The target was an archaeal methionine–tRNA ligase from the TACK group, possibly a single domain of it: MTQVTYDDFAKLDLRIAKIMQVEKIPGKSRIVKGVIDLGAEKREVIIGGAEYYPPEELVGRKVIVIANLEPRKIAGIESNAMLLAADLNDKPYWLTVNEDVPVGTKIK

The starting design was a 68-residue minibinder: GEDERAAFRFIEDVSAGKVDKPLQFLLDNGYDLSVVKAALKVVESSPLIDQDQKLMVIATIQDIDPAQ

Predicted structure:
Amino acid sequence: MTQVTYDDFAKLDLRIAKIMQVEKIPGKSRIVKGVIDLGAEKREVIIGGAEYYPPEELVGRKVIVIANLEPRKIAGIESNAMLLAADLNDKPYWLTVNEDVPVGTKIK
Amino acid sequence: GEDERAAFRFIEDVSAGKVDKPLQFLLDNGYDLSVVKAALKVVESSPLIDQDQKLMVIATIQDIDPAQ
């Protein structure tokens, strides 16, 4: 079992974000390009599970994101954030909060 | 198995950004479609693969076979 220090956890920039736009990627049926609102900025991300969620079900969702990933390319798109999900049987179940919490709120 | 080992190697190479042209990459490394299918199963089911790696591998596999 690998343990982490609190300092390791504290390095993660976890926030409430909102999916503002979703755009299909040509030739990709399982991922889409999203624009998320992080409060102080908007950012492009790749969102998985597109075979389970049509774009209209994603837009407007509040989600939890890690916002400080090292940049990498996915489907030719540079991305440095990722939505957090419970991955059960290949389907992502997106993490959120049950209360109306402002976009950009930090997760600790 | 040998396909599972090759699948993990494929996943690592994709995650490291080493796969620019997926079909040429398969040829250069001696991977066939069985390795690609094994890699898909690994990213769908293995707790050892993070979500970021899964997204990168899926994108790469769909460049080879969009129906996957």
């Amino acid at each position: 079992m690998t343990q982490v220090t609190y300092d390791d956890f504290a390095k993660l920039d976890l926030r409430i974000a909102k999916i503002m736009q979703v755009e299909k990627i040509p030739g990709k049926s399982r991922i889409v390009k999203g624009v998320i609102d992080l409060g102080a900025e908007k950012r492009e991300v790749i969102i998985g599970g597109a075979e389970y969620y049509p774009p209209e079900e994603l837009v407007g969702r509040k989600v939890i994101v890690i916002a400080n990933l090292e940049p990498r390319k996915i489907a030719g798109i540079e991305s440095n954030a990722m939505l957090l999900a419970a991955d059960l049987n290949d389907k992502p179940y997106w993490l959120t909060v049950n209360e109306d919490v402002p976009v950009g709120t930090k997760i600790k | 198995g040998e396909d599972e080992r090759a699948a993990f190697r494929f996943i690592e190479d994709v995650s490291a950004g080493k796969v620019d042209k997926p079909l040429q990459f398969l040829l250069d490394n001696g991977y066939d479609l069985s390795v690609v299918k094994a890699a898909l199963k690994v990213v769908e089911s293995s707790p050892l693969i993070d979500q970021d790696q899964k997204l990168m591998v899926i994108a790469t596999i769909q460049d080879i076979d969009p129906a996957q």

The target site combined a hydrophobic patch (Ile31, Ile46, Ile74, Met82, Trp94) with basic residues (Lys28, Arg30, Arg72) and an acidic pair (Asp87, Asp90). The binder met it mainly through helix 4, placing Leu55 and Met56 against target Ile74, Lys54 against the acidic pair, and Gln62 and Asp63 against the loop bearing target Lys28. All structures and binding effects described here were computed, not measured. Each variant was compared with the parent sequence, the best design up to that point.

## Variant 1

Grafting Asp52Asn/Pro66Lys onto the starting design greatly improved its predicted grip on the target. In helix 4, Asp52 had formed a salt bridge with target Arg72, whereas Asn52 lay against target Ile74 and Met82, where a neutral amide is probably easier to bury than a charge. Pro66 had only grazed target Gly27 and Ser29, and Lys66 made no lasting contact. Among other shifts, target Asp90 gained a hydrogen bond from binder Ser45 and lost its salt bridge with binder Lys54. Both edits were carried forward, their contributions unseparated by this comparison.

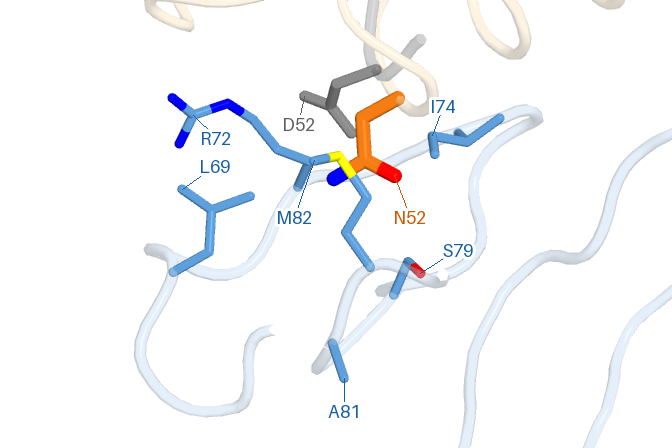
Asp52Asn, with the old side chain in gray, the new one in orange, and target residues including Arg72, Ile74 and Met82 in blue. In every panel, a dashed line is a polar contact in that particular model; the text counts only contacts that most of the models share.

## Variant 2

Under Met56Tyr/Gln62Tyr, predicted binding was far worse, and the binder could not be placed reliably. Met56 had rested on target Arg72 and Ile74, while Gln62 had hydrogen-bonded to the side chain and backbone of target Ser29. Rigid aromatic rings may have fitted poorly where these flexible helix 4 side chains sat. Neither edit was kept.

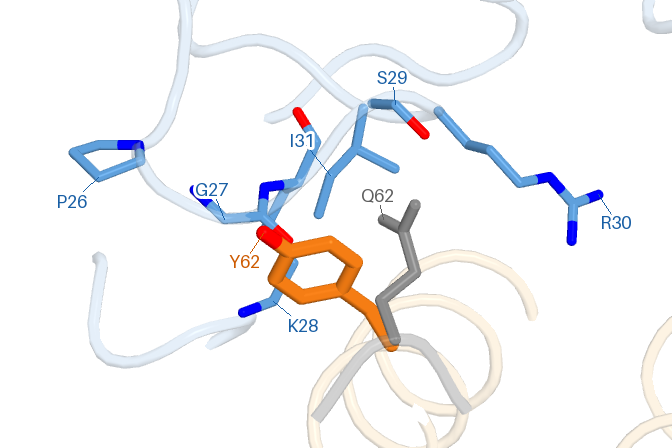
Gln62Tyr, overlaid on the parent pose, beside target Lys28, Ser29 and Arg30.

## Variant 3

Following Glu44Asp/Met56Arg, the complex was predicted to be far less stable, with no dependable geometry. Shortening Glu44 in helix 3 could have strained its salt bridge with target Arg30. Arg56 would have brought a positive charge to a position touching hydrophobic Ile74 and basic Arg72 of the target. The parent sequence was retained.

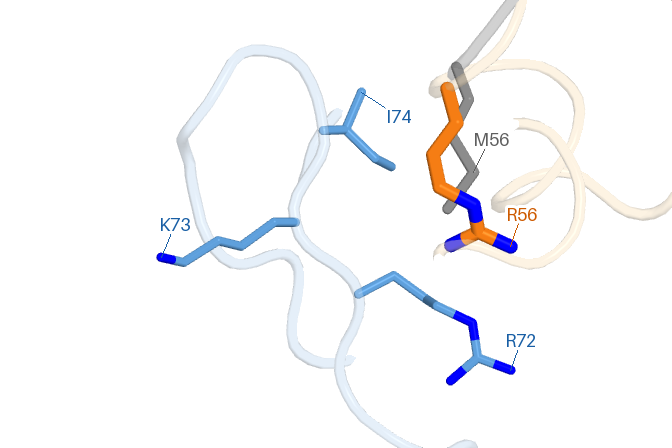
Met56Arg, overlaid on the parent pose, near target Arg72, Lys73 and Ile74.

## Variant 4

Model output for Lys54Ser indicated severely impaired binding and left the binder's position uncertain. From helix 4, Lys54 had formed a salt bridge with target Asp87 and a hydrogen bond to the backbone of target Asp90. Serine has neither the charge nor the reach of lysine, so this single edit suggested that those contacts mattered. It was discarded.

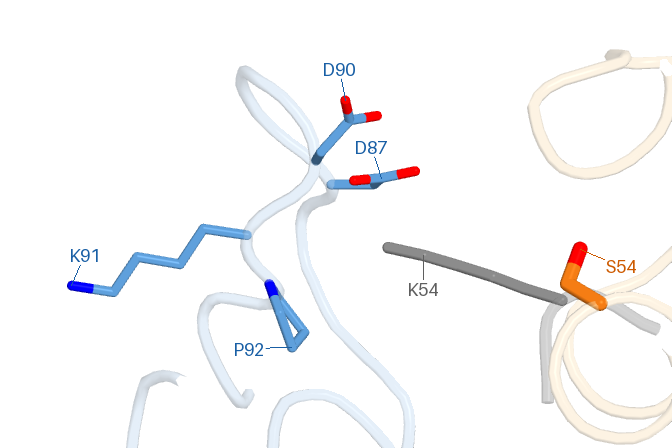
Lys54Ser with target Asp87, Asp90, Lys91 and Pro92.

## Variant 5

With Glu44Lys/Ile58Lys, the design was predicted to be a far poorer binder than the parent sequence, and no trustworthy complex emerged. Both original residues had engaged target Arg30, Glu44 by a salt bridge and Ile58 by packing. Lysines at these positions would plausibly have repelled that arginine. Both edits were dropped.

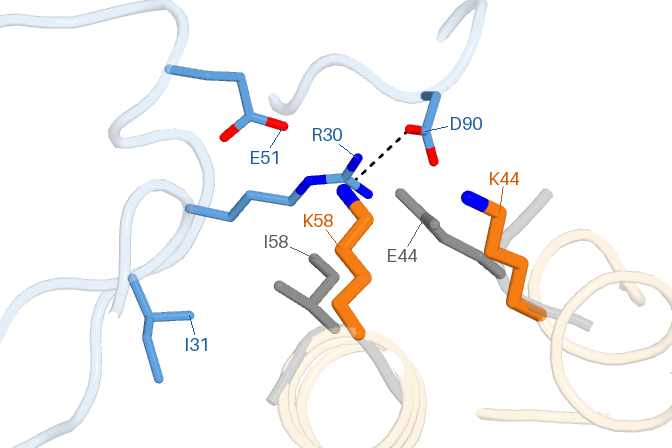
Glu44Lys/Ile58Lys with target Arg30, Ile31, Glu51 and Asp90.

## Variant 6

Grafting Ser15Gln/Lys54Tyr onto the parent sequence greatly loosened its modelled grip and left the docking unresolved. Ser15, in helix 1, had hydrogen-bonded to target Arg72. Tyrosine could not replace the salt bridge from Lys54 to target Asp87, a loss consistent with the Lys54Ser result, although the longer Gln15 may also have contributed. The pair was not adopted.

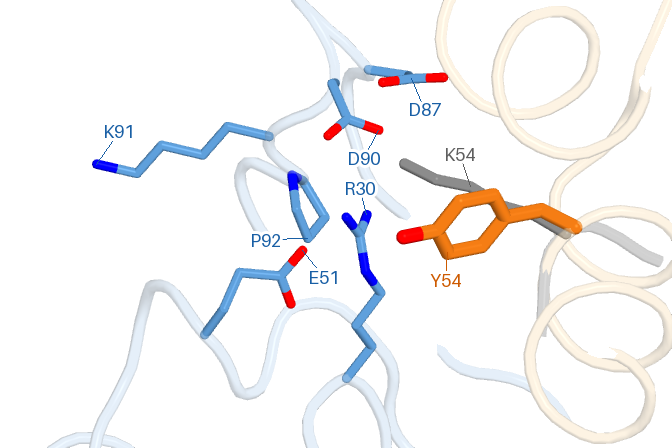
Lys54Tyr near target Arg30, Asp87 and Asp90.

## Variant 7

Under Leu55Ala, predicted binding was better. Leu55, in helix 4, had touched target Ile31, Ile46 and Ile74, and alanine kept only the contact with Ile74. Binder Gln51 gained packing against target Trp94, while binder Met56 and Ala59 lost contact with target Arg72 and Ala75, respectively. The smaller side chain may have let the helix settle more comfortably, even at the cost of hydrophobic contact. The edit entered the parent sequence.

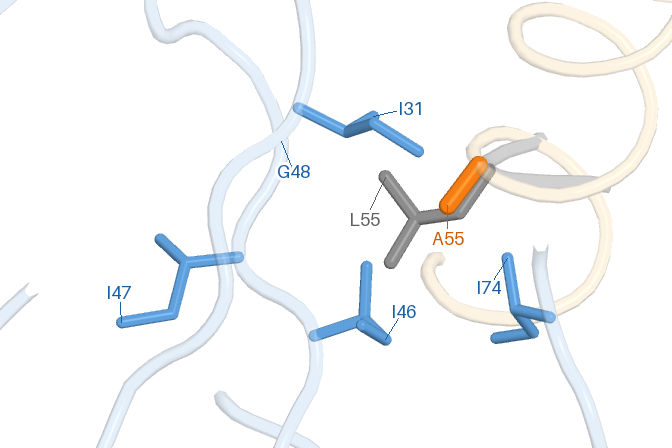
Leu55Ala facing target Ile31, Ile46 and Ile74.

## Variant 8

Following Ala59Trp, the computed complex was far less stable and its arrangement uncertain. Ala59, a helical turn beyond Ala55, had sat against target Lys28. A space occupied by a methyl group probably could not accommodate an indole ring. Alanine was retained.

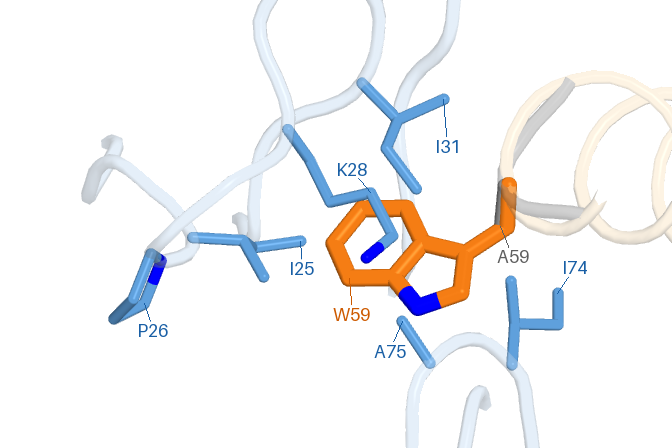
Ala59Trp, overlaid on the parent pose, among target Lys28, Ile31, Ile74 and Ala75.

## Variant 9

Model output for Ser45Asp/Ala59Phe showed strongly impaired binding, without a credible placement. Ser45, in helix 3, had hydrogen-bonded to target Asp90, so aspartate would have set two acids side by side. Phe59 may have crowded target Lys28, as proposed for tryptophan. Either could explain the result, and neither edit was kept.

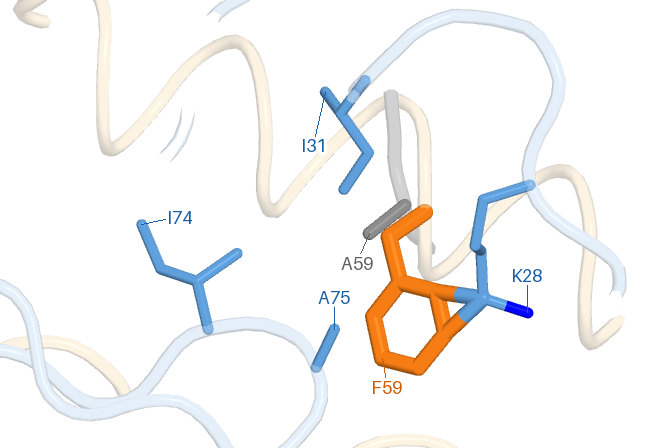
Ala59Phe with target Lys28, Ile31, Ile74 and Ala75.

## Variant 10

Ser15Ala/Ala55Thr yielded what was expected to be a far poorer binder than the parent sequence. Binder residue 15 only brushed target Arg72 both before and after. Thr55 touched target Ile31 and Ile46 but lost the contact that Ala55 had made with target Ile74. A polar, β-branched residue may have suited both the helix and this hydrophobic patch poorly, though its effect was not isolated. The pair was discarded.

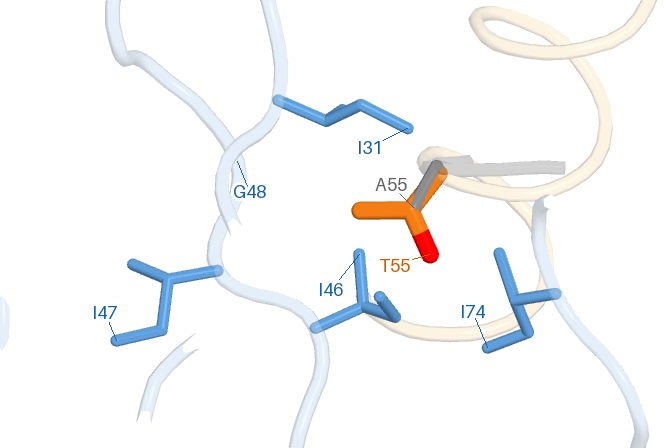
Ala55Thr beside target Ile31, Ile46 and Ile74.

## Variant 11

Grafting Asp50Leu/Asp63Leu onto the parent sequence sharply loosened its predicted grip, and no well-defined complex remained. Asp50, in the loop before helix 4, had leaned on target Met82, and Asp63, late in that helix, had paired with target Lys28. Leucine cannot form that salt bridge, and losing both acids may have reduced attraction to the site's basic residues. Both aspartates stayed.

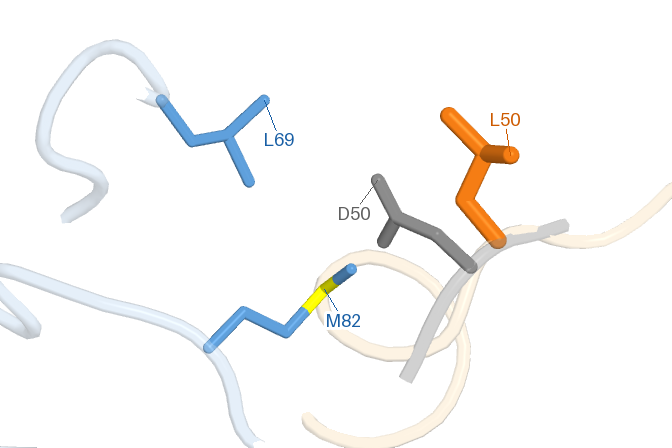
Asp50Leu, overlaid on the parent pose, near target Leu69 and Met82.

## Variant 12

Under Gln51Phe/Asn52Tyr, computed binding was far worse and the binder's orientation was unclear. At the start of helix 4, Gln51 had lain against target Met82, Ala85 and Trp94 while hydrogen-bonding to target Asp87. Asn52 had fitted against target Ile74 and Met82. Despite these hydrophobic neighbours, the rings may have been too bulky, and phenylalanine could not supply the hydrogen bond. The edits were dropped.

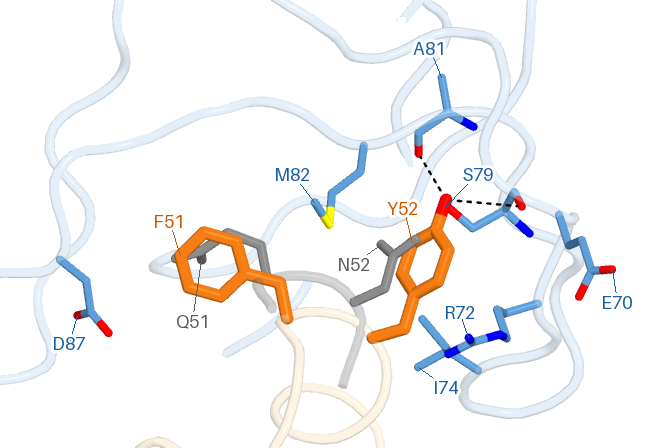
Gln51Phe/Asn52Tyr with target Arg72, Ile74, Met82 and Asp87.

## Variant 13

Following Gln51Lys/Met56Trp, the modelled complex was far less stable and lacked a reliable structure. Lysine might have paired with target Asp87, but would also have put a charge beside target Met82 and Trp94. Tryptophan may have been too large to rest on target Ile74 as Met56 had. The parent sequence was unchanged.

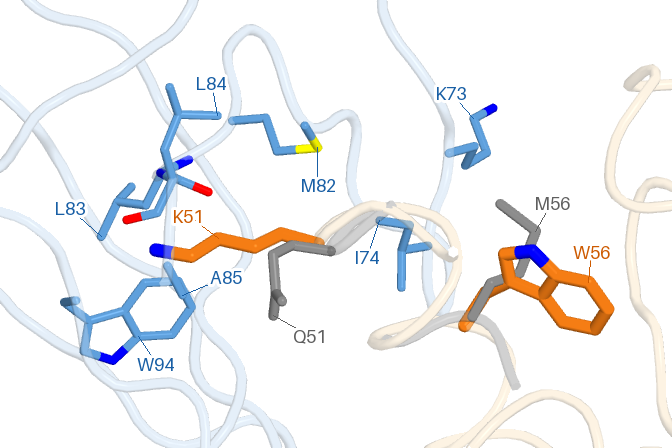
Gln51Lys/Met56Trp, overlaid on the parent pose, near target Ile74, Met82, Ala85 and Trp94.

## Variant 14

Model output for Ala55Ile/Ile58Trp pointed to greatly impaired binding, with no convincing docked arrangement. Ala55 had contacted target Ile74, and Ile58 had contacted target Arg30 and Ile31. Enlarging both residues on the same helical face probably held helix 4 away from the target. Neither edit was carried forward.

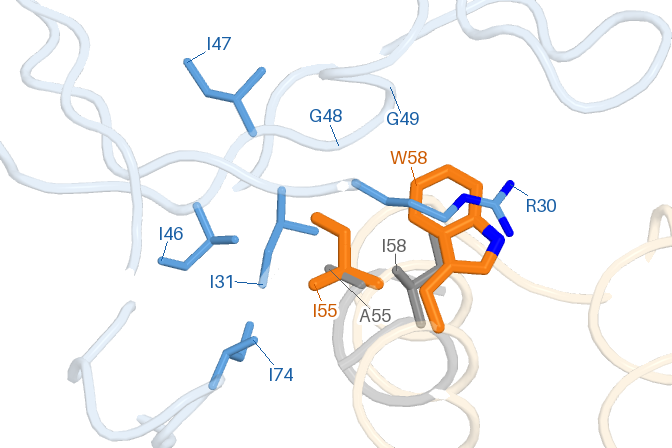
Ala55Ile/Ile58Trp with target Arg30, Ile31, Ile46 and Ile74.

## Variant 15

The reversion Asn52Asp was predicted to give a far poorer binder, one that could not be positioned with confidence. Asn52 had lain against target Ile74 and Met82. Because aspartate is nearly the same size, its charge was the likely liability, despite its salt bridge with target Arg72 in the starting design. This isolated a benefit of Asn52, at least in the current parent sequence, and asparagine stayed.

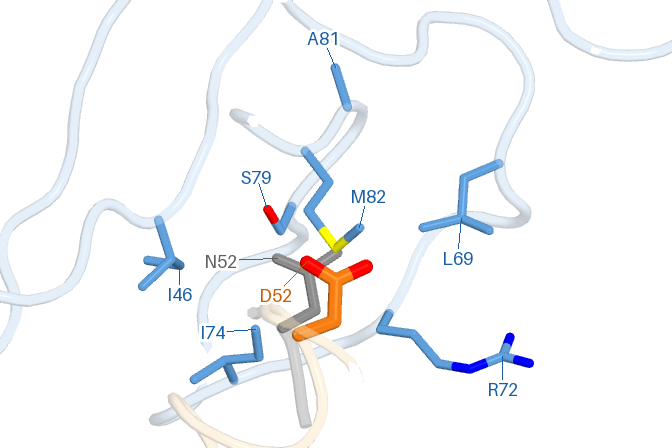
Asn52Asp, overlaid on the parent pose, among target Arg72, Ile74, Ala81 and Met82.

## Variant 16

Grafting Thr60Ile/Gln62Glu onto the parent sequence greatly improved its predicted grip. Glu62 preserved the glutamine's packing against target Lys28 and Arg30 and its hydrogen bonds to target Ser29, and added a hydrogen bond to the Arg30 backbone. A carboxylate plausibly suited this basic loop and its backbone NH groups. Binder residue 60, also in helix 4, made no persistent target contact in either form, but an indirect contribution could not be excluded. Both edits were carried forward.

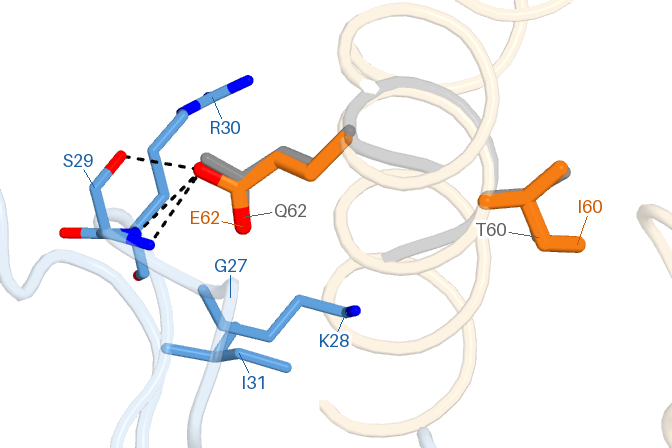
Thr60Ile/Gln62Glu with target Lys28, Ser29 and Arg30.

## Variant 17

Under Gln51Val, predicted binding was far worse. Valine still touched target Met82 and Trp94, but lost the contact with target Ala85 and the hydrogen bond to target Asp87. The position apparently called for glutamine's reach and polar tip as well as hydrophobic packing. Gln51 was retained.

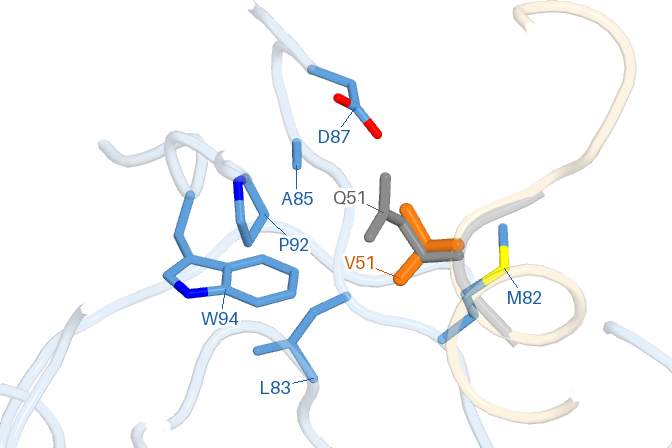
Gln51Val with target Met82, Ala85, Asp87 and Trp94.

## Variant 18

Following Lys54Tyr/Met56Tyr, the complex was computed to be far less stable, and its geometry was unresolved. The edits removed the lysine that paired with target Asp87 and put a rigid ring where methionine had met target Ile74. Each had appeared in an earlier unfavorable pair, so their shares of the loss remained unknown. Neither was kept.

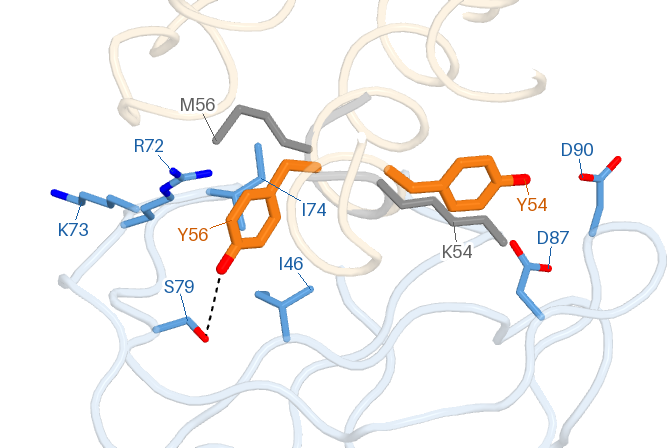
Lys54Tyr/Met56Tyr with target Arg72, Ile74, Asp87 and Asp90.

## Final design and site preferences

The best design was variant 16, which carried Asp52Asn/Leu55Ala/Thr60Ile/Gln62Glu/Pro66Lys and was predicted to bind far better than the starting design, with a confidently modelled interface.

Its sequence was: GEDERAAFRFIEDVSAGKVDKPLQFLLDNGYDLSVVKAALKVVESSPLIDQNQKAMVIAIIEDIDKAQ

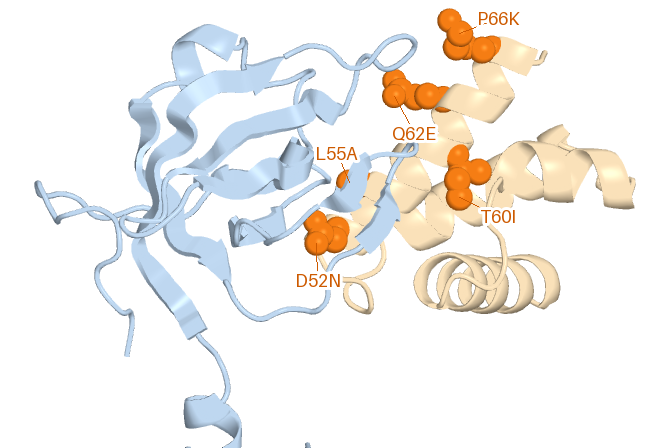
The whole final complex, with the target in pale blue, the binder in pale orange, and side chains that differ from the start as orange spheres.

The predictions favored a helix with compact side chains at the centre of its binding face. Binder Ala55 outperformed leucine against the target's isoleucine patch, with Met56 on target Ile74, Ile58 on target Arg30 and Ile31, and Ala59 on target Lys28. At the start of the helix they favored neutral amides: Gln51 reached across target Met82 and Trp94 to Asp87, and Asn52 in the final model also hydrogen-bonded to the backbone of target Ala81.

Around this centre, the predictions favored complementary charges, most clearly binder Lys54 opposite target Asp87. Binder Glu62 on the target's Lys28–Arg30 loop, Glu44 opposite target Arg30 and Asp63 opposite target Lys28 fitted the same pattern, although they were tested only in paired edits.

Single edits argued against an acid at binder position 52, a short hydrophobic residue at 51, loss of the lysine at 54 and a large ring at 59. Every variant that put an aromatic residue on the binding face of helix 4 was also predicted to bind far worse, which suggested that this site rewarded close approach and well-placed polar groups more than added bulk.